# Mutating a nanobody against a C-type lysozyme inhibitor domain

The target is a C-type lysozyme inhibitor domain-containing protein from Rhodoplanes elegans, possibly just one domain of it. The site spans several strands and adjoining loops, mixing hydrophobic and charged side chains.

Target sequence: MYITASAIVISLVVAAGAQEGQRLSCTGAMIEPTALAKTPQTIQVTVKSGNVSVDAGGKTTDARVVSNNTIQLKFEAGDLVGEYFHYTGQLFIIYPSGHLAQMTCSKK

Starting nanobody: QVQLQESGGGLVQAGGSLRLSCAASGNISNVGLFGWYRQAPGKEREFVAGILSSLTLSADSVKGRFTISRDNAKNTVYLQMNSLKPEDTAVYYCAALDLLLVVKYWGQGTQVTVSS

A model of the two together, with the target as the first chain:
Amino acid sequence: MYITASAIVISLVVAAGAQEGQRLSCTGAMIEPTALAKTPQTIQVTVKSGNVSVDAGGKTTDARVVSNNTIQLKFEAGDLVGEYFHYTGQLFIIYPSGHLAQMTCSKK
Amino acid sequence: QVQLQESGGGLVQAGGSLRLSCAASGNISNVGLFGWYRQAPGKEREFVAGILSSLTLSADSVKGRFTISRDNAKNTVYLQMNSLKPEDTAVYYCAALDLLLVVKYWGQGTQVTVSS
């Protein structure tokens, strides 16, 4: 007869990554690729069904989750790649133009 | 605090391939974004490809032909350039961005010339 207590402990540890429905409200800057000029930016990120929804400036991009663990949430689409670090609350997104979004997020 | 050294440029026929290397040294612990840029005569410097941690992205003009990669053990970033065209002729620059300080470092560049 197996002891089910081991399954309960494993379940508690697994809750460390980003959860379904998790919303990140992010503020920071869009940084130009060469001159490093910064423009204020806000981004909303929502975790849903193996994807994230990235809402920036009224444009929504669905991105595939590449990695979702206790350290980071990594995601990609044809027109962006991004990484969110759970412990620092920092989000980084690069675009095919070379622009970088550098953001600090709060969980909602 | 970050030094970048490019190598691998040269003269190549259209349709050919080159692999550029960028060796990084110095205080690179917070460098989380590496990129390749290029500047053709009379044009502004433009983004070619970037690597954020392990995720890569290329500019539309080179997508499917150029691939950025990183060897963390050697602190070296590569640009594999395939199916080269004369319009790819440019000086190619390696860049590194310290994600905490938001400071970009540049190499001195390597010339790539694609003949028809």

Numbering runs sequentially along each chain, without an antibody scheme. All structures and binding effects here are computed, not measured, and may be mistaken. Each trial mutates the working design, meaning the best so far, and is compared with it.

## Trial 1: L57Y, V102W, K104V

In the binder's CDR2, Leu57 packs against target Leu80, Val81 and Ile94 through Pro96. In CDR3, Val102 grazes target Lys38 and its neighbours, and Lys104 hydrogen-bonds to the target's Pro33 backbone.

The variant ranks worse. Tyr57 reaches target Gly78 and Asp79 but leaves Leu80 and Tyr95, while Trp102 engages target Lys38. Val104 cannot keep the hydrogen bond, and framework Tyr37 and Lys63 lose theirs too. Those losses may outweigh the gains.

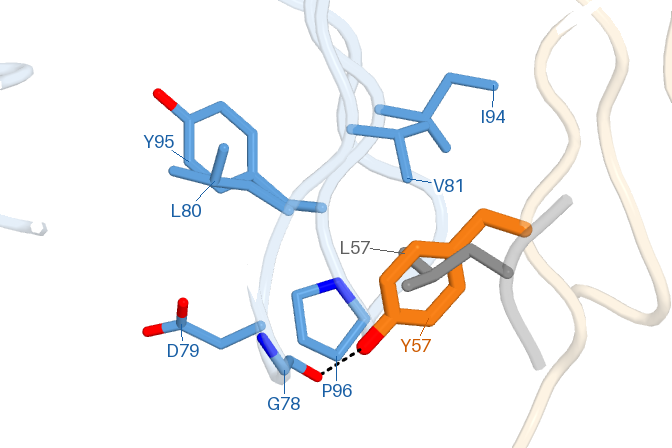
L57Y beside target Leu80, Val81 and Pro96, with the old side chain gray, the new one orange and the target blue. Only one of the repeated predictions is pictured each time, with dashes for its possible hydrogen bonds; the description keeps to bonds found in a majority of the models.

## Trial 2: L33I, S53R, L99W

Leu33 in CDR1 rests on target Ile94 and Leu100, and Ser53 in CDR2 brushes target Lys74. Leu99 in CDR3 contacts target Phe92 and bonds through its backbone to Gln102.

This ranks far worse, with no reliable docking. Tryptophan may crowd Phe92, or arginine repel Lys74, but neither is tested alone.

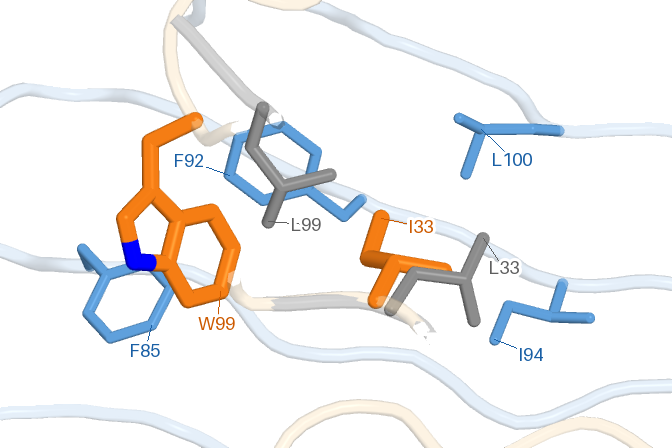
L99W and L33I near target Phe92, Ile94 and Leu100.

## Trial 3: L52F, S58R, L100K

In CDR2, Leu52 lies against target Gly82 and Phe92, and Ser58 skims target Pro96. The binder's Leu100, in CDR3, has no stable contact.

The set is predicted to be very harmful. No trustworthy complex emerges, so contacts cannot separate the added bulk from the added charges.

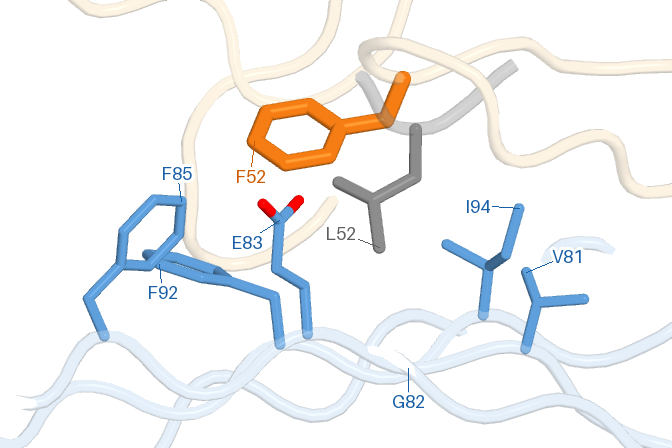
L52F overlaid on the working design's pose, near target Gly82 and Phe92.

## Trial 4: L55E, L57Y

Leu55 in CDR2 sits against target Val66, Lys74 and Val81, beside Leu57's hydrophobic patch.

The pair ranks far worse, and its placement becomes uncertain. Tyr57 still docked in trial 1, so suspicion falls on putting a charge against two valines.

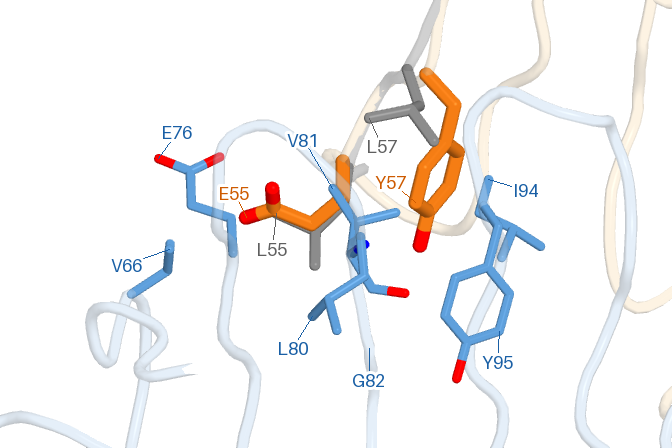
L57Y and L55E overlaid on the working design's pose, near target Val66, Val81 and Ile94.

## Trial 5: L52F, K104F

Phenylalanine replaces both Leu52, on target Gly82 and Phe92, and Lys104, bonded to target Pro33.

The result ranks worse. Phe52 adds target Val81 and Glu83, and Phe104 lies on target Pro33 and Leu100. However, the Pro33 hydrogen bonds from binder positions 37 and 104 disappear, and binder Leu33 leaves target Leu100. The rings may be shifting the fit.

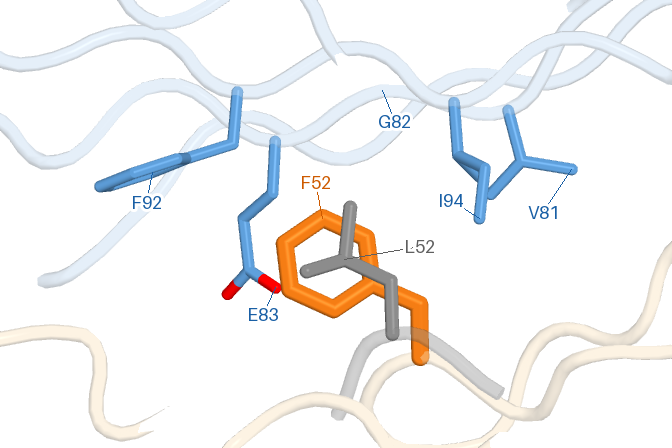
L52F among target Val81, Gly82, Glu83 and Phe92.

## Trial 6: L55P, L57M, L99Y

All three binder leucines touch hydrophobic target residues: Leu55 and Leu57 share Val81, and Leu99 meets Phe92.

The variant ranks far worse and finds no dependable binding mode. Proline could distort CDR2, though either other mutation may contribute.

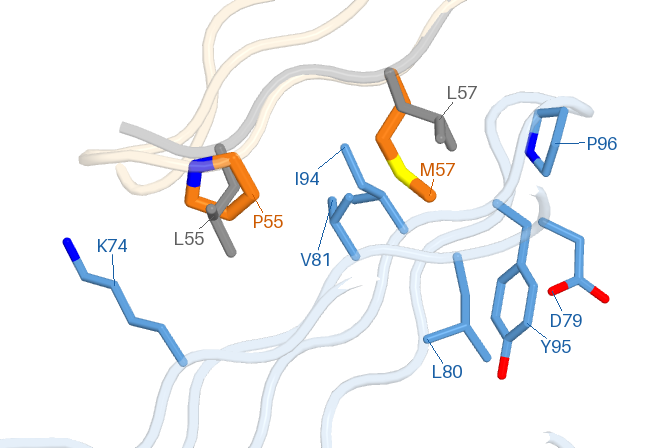
L57M and L55P overlaid on the working design's pose, near target Lys74, Val81 and Ile94.

## Trial 7: L57F, L100I

Leu57 fills the space between target Val81 and Pro96, while the binder's Leu100 makes no lasting contact.

These are predicted to be strongly harmful, leaving the docking unresolved. A ring probably fits poorly at 57, as the tyrosine variants also suggest, though L100I could alter CDR3's shape.

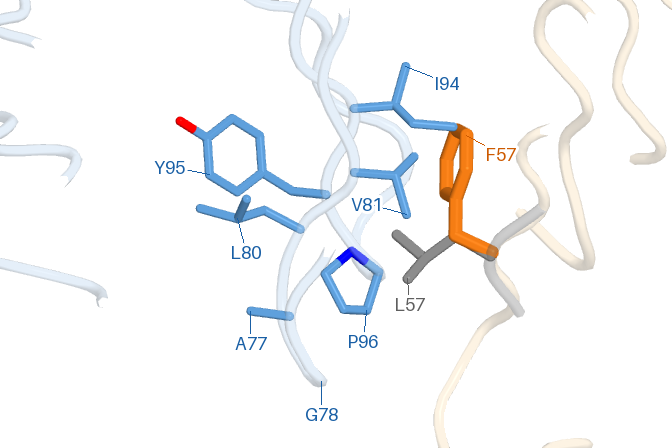
L57F overlaid on the working design's pose, near target Leu80, Val81 and Pro96.

## Trial 8: S54D, L57I

Ser54 in CDR2 hydrogen-bonds to target Lys74, and Leu57 covers the patch around target Val81 and Ile94.

The pair ranks better and becomes the working design. Asp54 forms a salt bridge with Lys74, Ile57 keeps all of leucine's partners, and framework Arg45 gains target Thr34. Charge pairing is a plausible reason, but isoleucine's shape may help too.

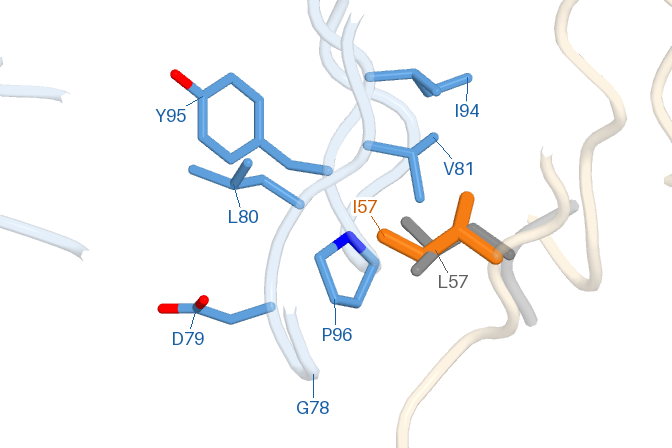
L57I among target Leu80, Val81, Ile94 and Pro96.

## Trial 9: S53K, S58W, V102N

Binder Ser53 now hydrogen-bonds to target Lys74. Ser58 only brushes target Pro96, and Val102 lightly touches target Ile31, Leu36, Lys38 and Gln102.

This ranks far worse, without a credible complex. Lysine beside Lys74 looks unfavorable, but Lys53 cannot be separated from its companions here.

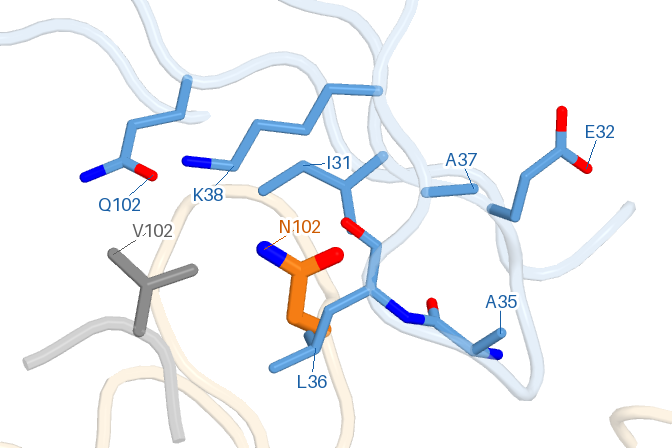
V102N overlaid on the working design's pose, near target Ile31, Leu36 and Lys38.

## Trial 10: L55E, A59M

Leu55 contacts target Val66, Lys74 and Val81, while Ala59 in CDR2 grazes target Pro96.

The prediction is that the pair is very harmful, and no convincing pose remains. Both Glu55 variants fare this way, suggesting that the valines need hydrophobic cover despite the nearby lysine.

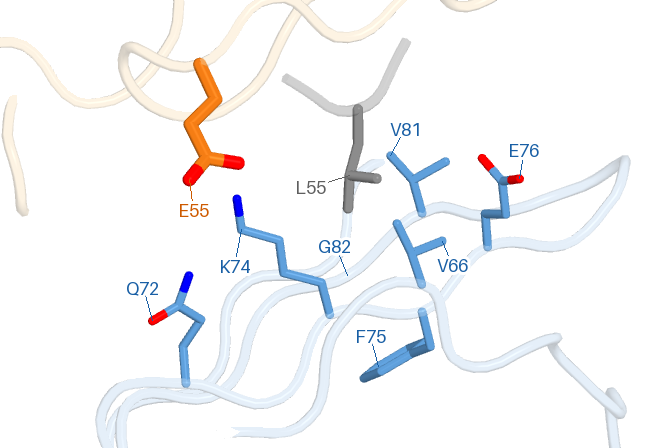
L55E overlaid on the working design's pose, near target Val66, Lys74 and Val81.

## Trial 11: L33M, S53N, V102I

Binder Leu33 rests on target Ile94 and Leu100, Ser53 bonds to target Lys74, and Val102 sits loosely near target Leu36.

Though chemically mild, the mutations rank far worse and give no reliable placement. The contacts leave this unexplained.

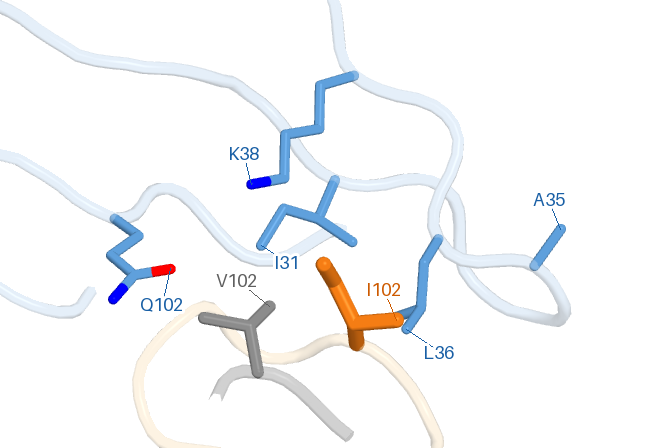
V102I overlaid on the working design's pose, near target Ile31, Leu36 and Lys38.

## Trial 12: L52M, S53A

Leu52 now touches target Gly82, Phe92 and Ile94, next to Ser53's bond with target Lys74.

The variant ranks far worse, its docking uncertain. Alanine removes the bonding hydroxyl and methionine is more flexible than leucine, so either could loosen CDR2.

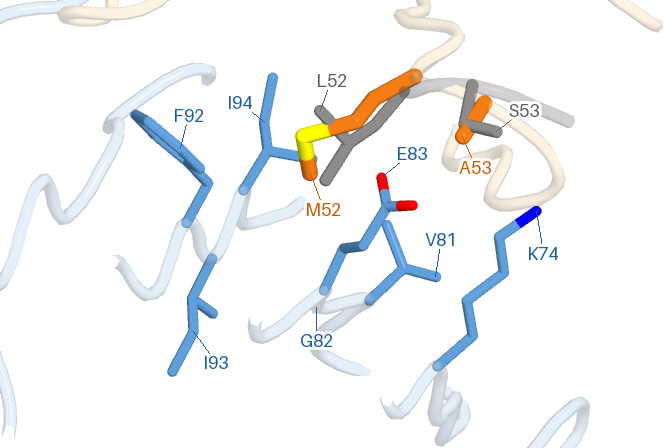
L52M and S53A overlaid on the working design's pose, near target Lys74, Gly82 and Phe92.

## Trial 13: L97Y, K104Y

Leu97 in CDR3 hardly reaches target Leu36 and Leu100. Lys104 bonds to the target's Pro33 backbone and lies against Leu36.

This ranks better, and both mutations carry forward. Tyr97 packs against target Leu100 and Gln102 and hydrogen-bonds to the latter. Tyr104 and framework Trp106 settle on target Pro33, while binder Tyr37 lets go of it. Filling the gap at 97 may be what pays.

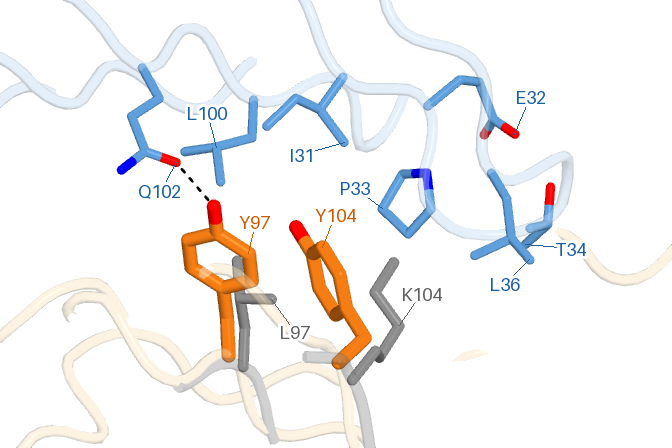
K104Y and L97Y near target Pro33, Leu100 and Gln102.

## Trial 14: G32I, L99G, Y104R

Gly32 in CDR1 has no steady partner, Leu99 leans on target Phe92, and Tyr104 on target Pro33.

The trio is predicted to be helpful and becomes the working design. Ile32 covers target Phe92 and Leu100, perhaps using room vacated by Leu99, and Gly99 bonds through its backbone to target Gln102. Arg104 hydrogen-bonds to the backbone of target Glu32, Pro33 and Ala35. Binder Tyr37 regains Pro33 as Trp106 leaves it, and Tyr97 adds target Ile31. The credit cannot be divided.

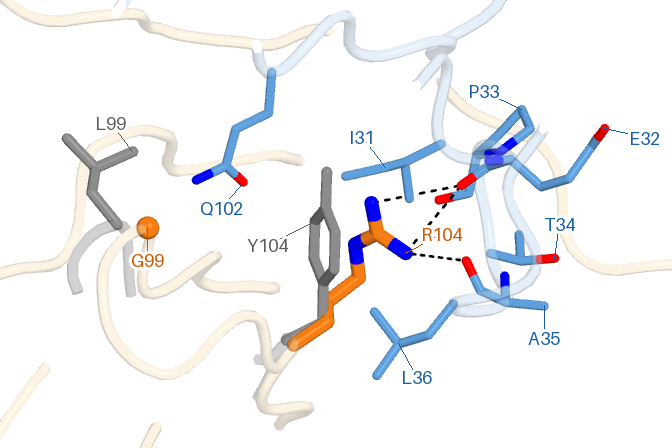
Y104R and L99G near target Glu32, Pro33, Ala35 and Gln102.

## Trial 15: L52F, R104L

Leu52 spans target Val81 through Glu83, Phe92 and Ile94, while Arg104 holds the backbone of the target's Pro33 loop.

The pair ranks worse. Phe52 gains target Phe85 but leaves Val81, Gly82 and Ile94. Leu104 merely touches target Leu36, and binder Ile32 and Leu33 both lose target Leu100. Again, the ring may be displacing its neighbours.

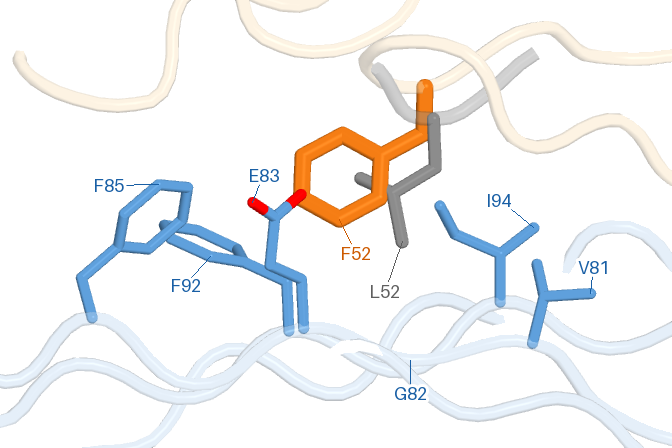
L52F near target Glu83, Phe85 and Phe92.

## Trial 16: I32N, S53K

Binder Ile32 covers target Phe92 and Leu100, and Ser53 bonds to target Lys74.

These mutations are predicted to be harmful. Asn32 keeps only Phe92, and Lys53 just grazes target Glu83. Losing both hydrophobic cover and a hydrogen bond probably explains it.

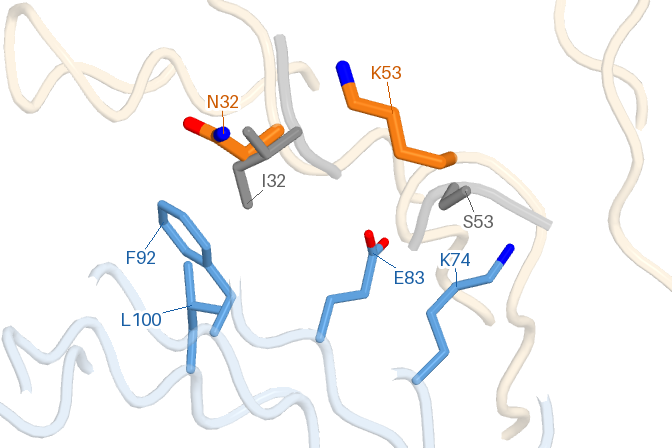
I32N and S53K near target Lys74, Glu83, Phe92 and Leu100.

## Trial 17: L33I, V103A

Binder Leu33 contacts target Ile94 and Leu100, while Val103 in CDR3 has no regular partner.

The pair is predicted to be harmless but no improvement, so it is not kept. Ile33 retains both contacts, Ala103 brushes target Leu36, and small gains and losses elsewhere seem to cancel. L33I therefore looks an unlikely cause of trial 2's outcome.

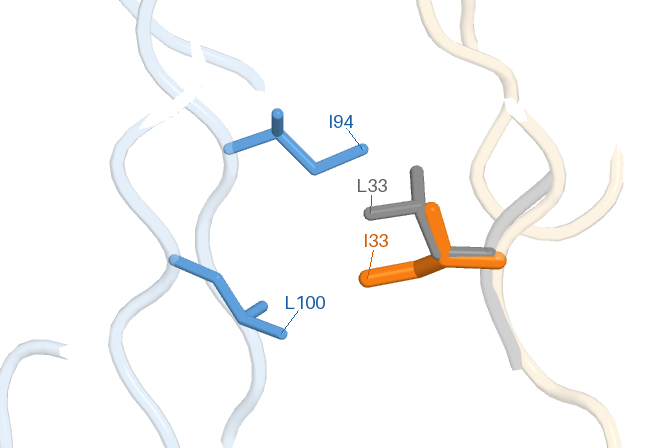
L33I against target Ile94 and Leu100.

## Trial 18: G99A, R104Y

Gly99 bonds through its backbone to target Gln102, and Arg104 to the target's Pro33 loop.

The variant ranks about the same, and the working design stays. Ala99 keeps the bond and adds target Phe92. Tyr104 and binder Trp106 pack against Pro33, apparently offsetting the hydrogen bonds lost from Arg104 and Tyr37.

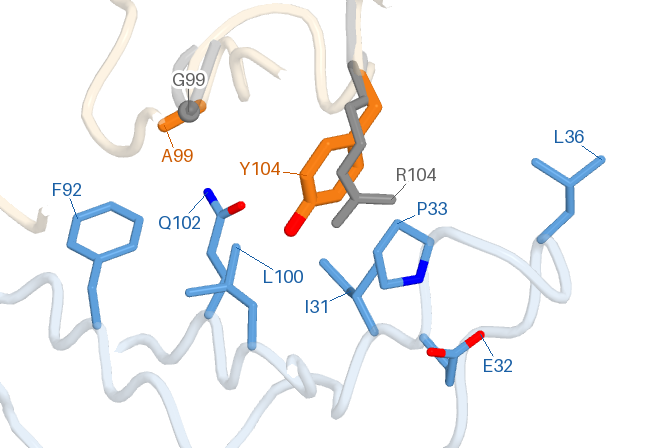
R104Y and G99A near target Pro33, Phe92 and Gln102.

## What this target wants

The best design comes from trial 14 and carries G32I, S54D, L57I, L97Y, L99G and K104R. It ranks far better than the start, with a confidently predicted interface.

Final nanobody: QVQLQESGGGLVQAGGSLRLSCAASGNISNVILFGWYRQAPGKEREFVAGILSDLTISADSVKGRFTISRDNAKNTVYLQMNSLKPEDTAVYYCAAYDGLLVVRYWGQGTQVTVSS

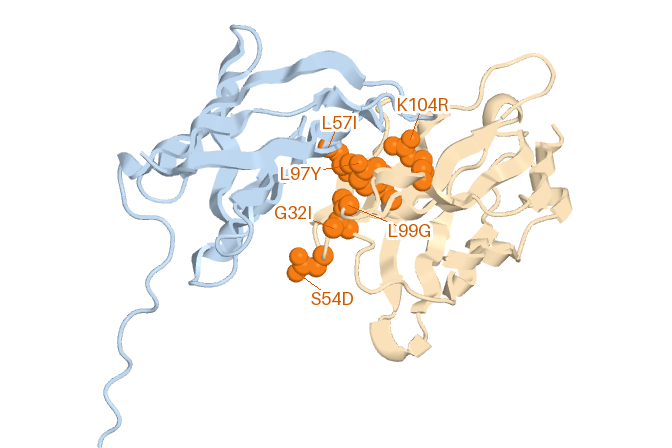
The final complex, with the target pale blue, the binder pale orange and the mutated side chains as orange spheres.

The predictions favor aliphatic side chains over the target's hydrophobic strands: Ile32 and leucine or isoleucine at 33 against target Leu100, Leu52 on Phe92, and Leu55 and Ile57 around Val81. Binder Ser53 and Asp54 suit target Lys74.

In CDR3, they favor Tyr97 against target Leu100 and Gln102, a small residue at 99 alongside Ile32, and arginine or tyrosine at 104 for the target's Pro33 loop. Framework Tyr37 and Arg45 also meet that loop, while Phe47 rests on target Pro96 and Lys63 bonds to target Gly78.

They disfavor rings at binder positions 52 and 57, glutamate or proline at 55, large aromatics at 99, and replacing Ser53. Because every trial combines mutations, these are patterns rather than isolated effects.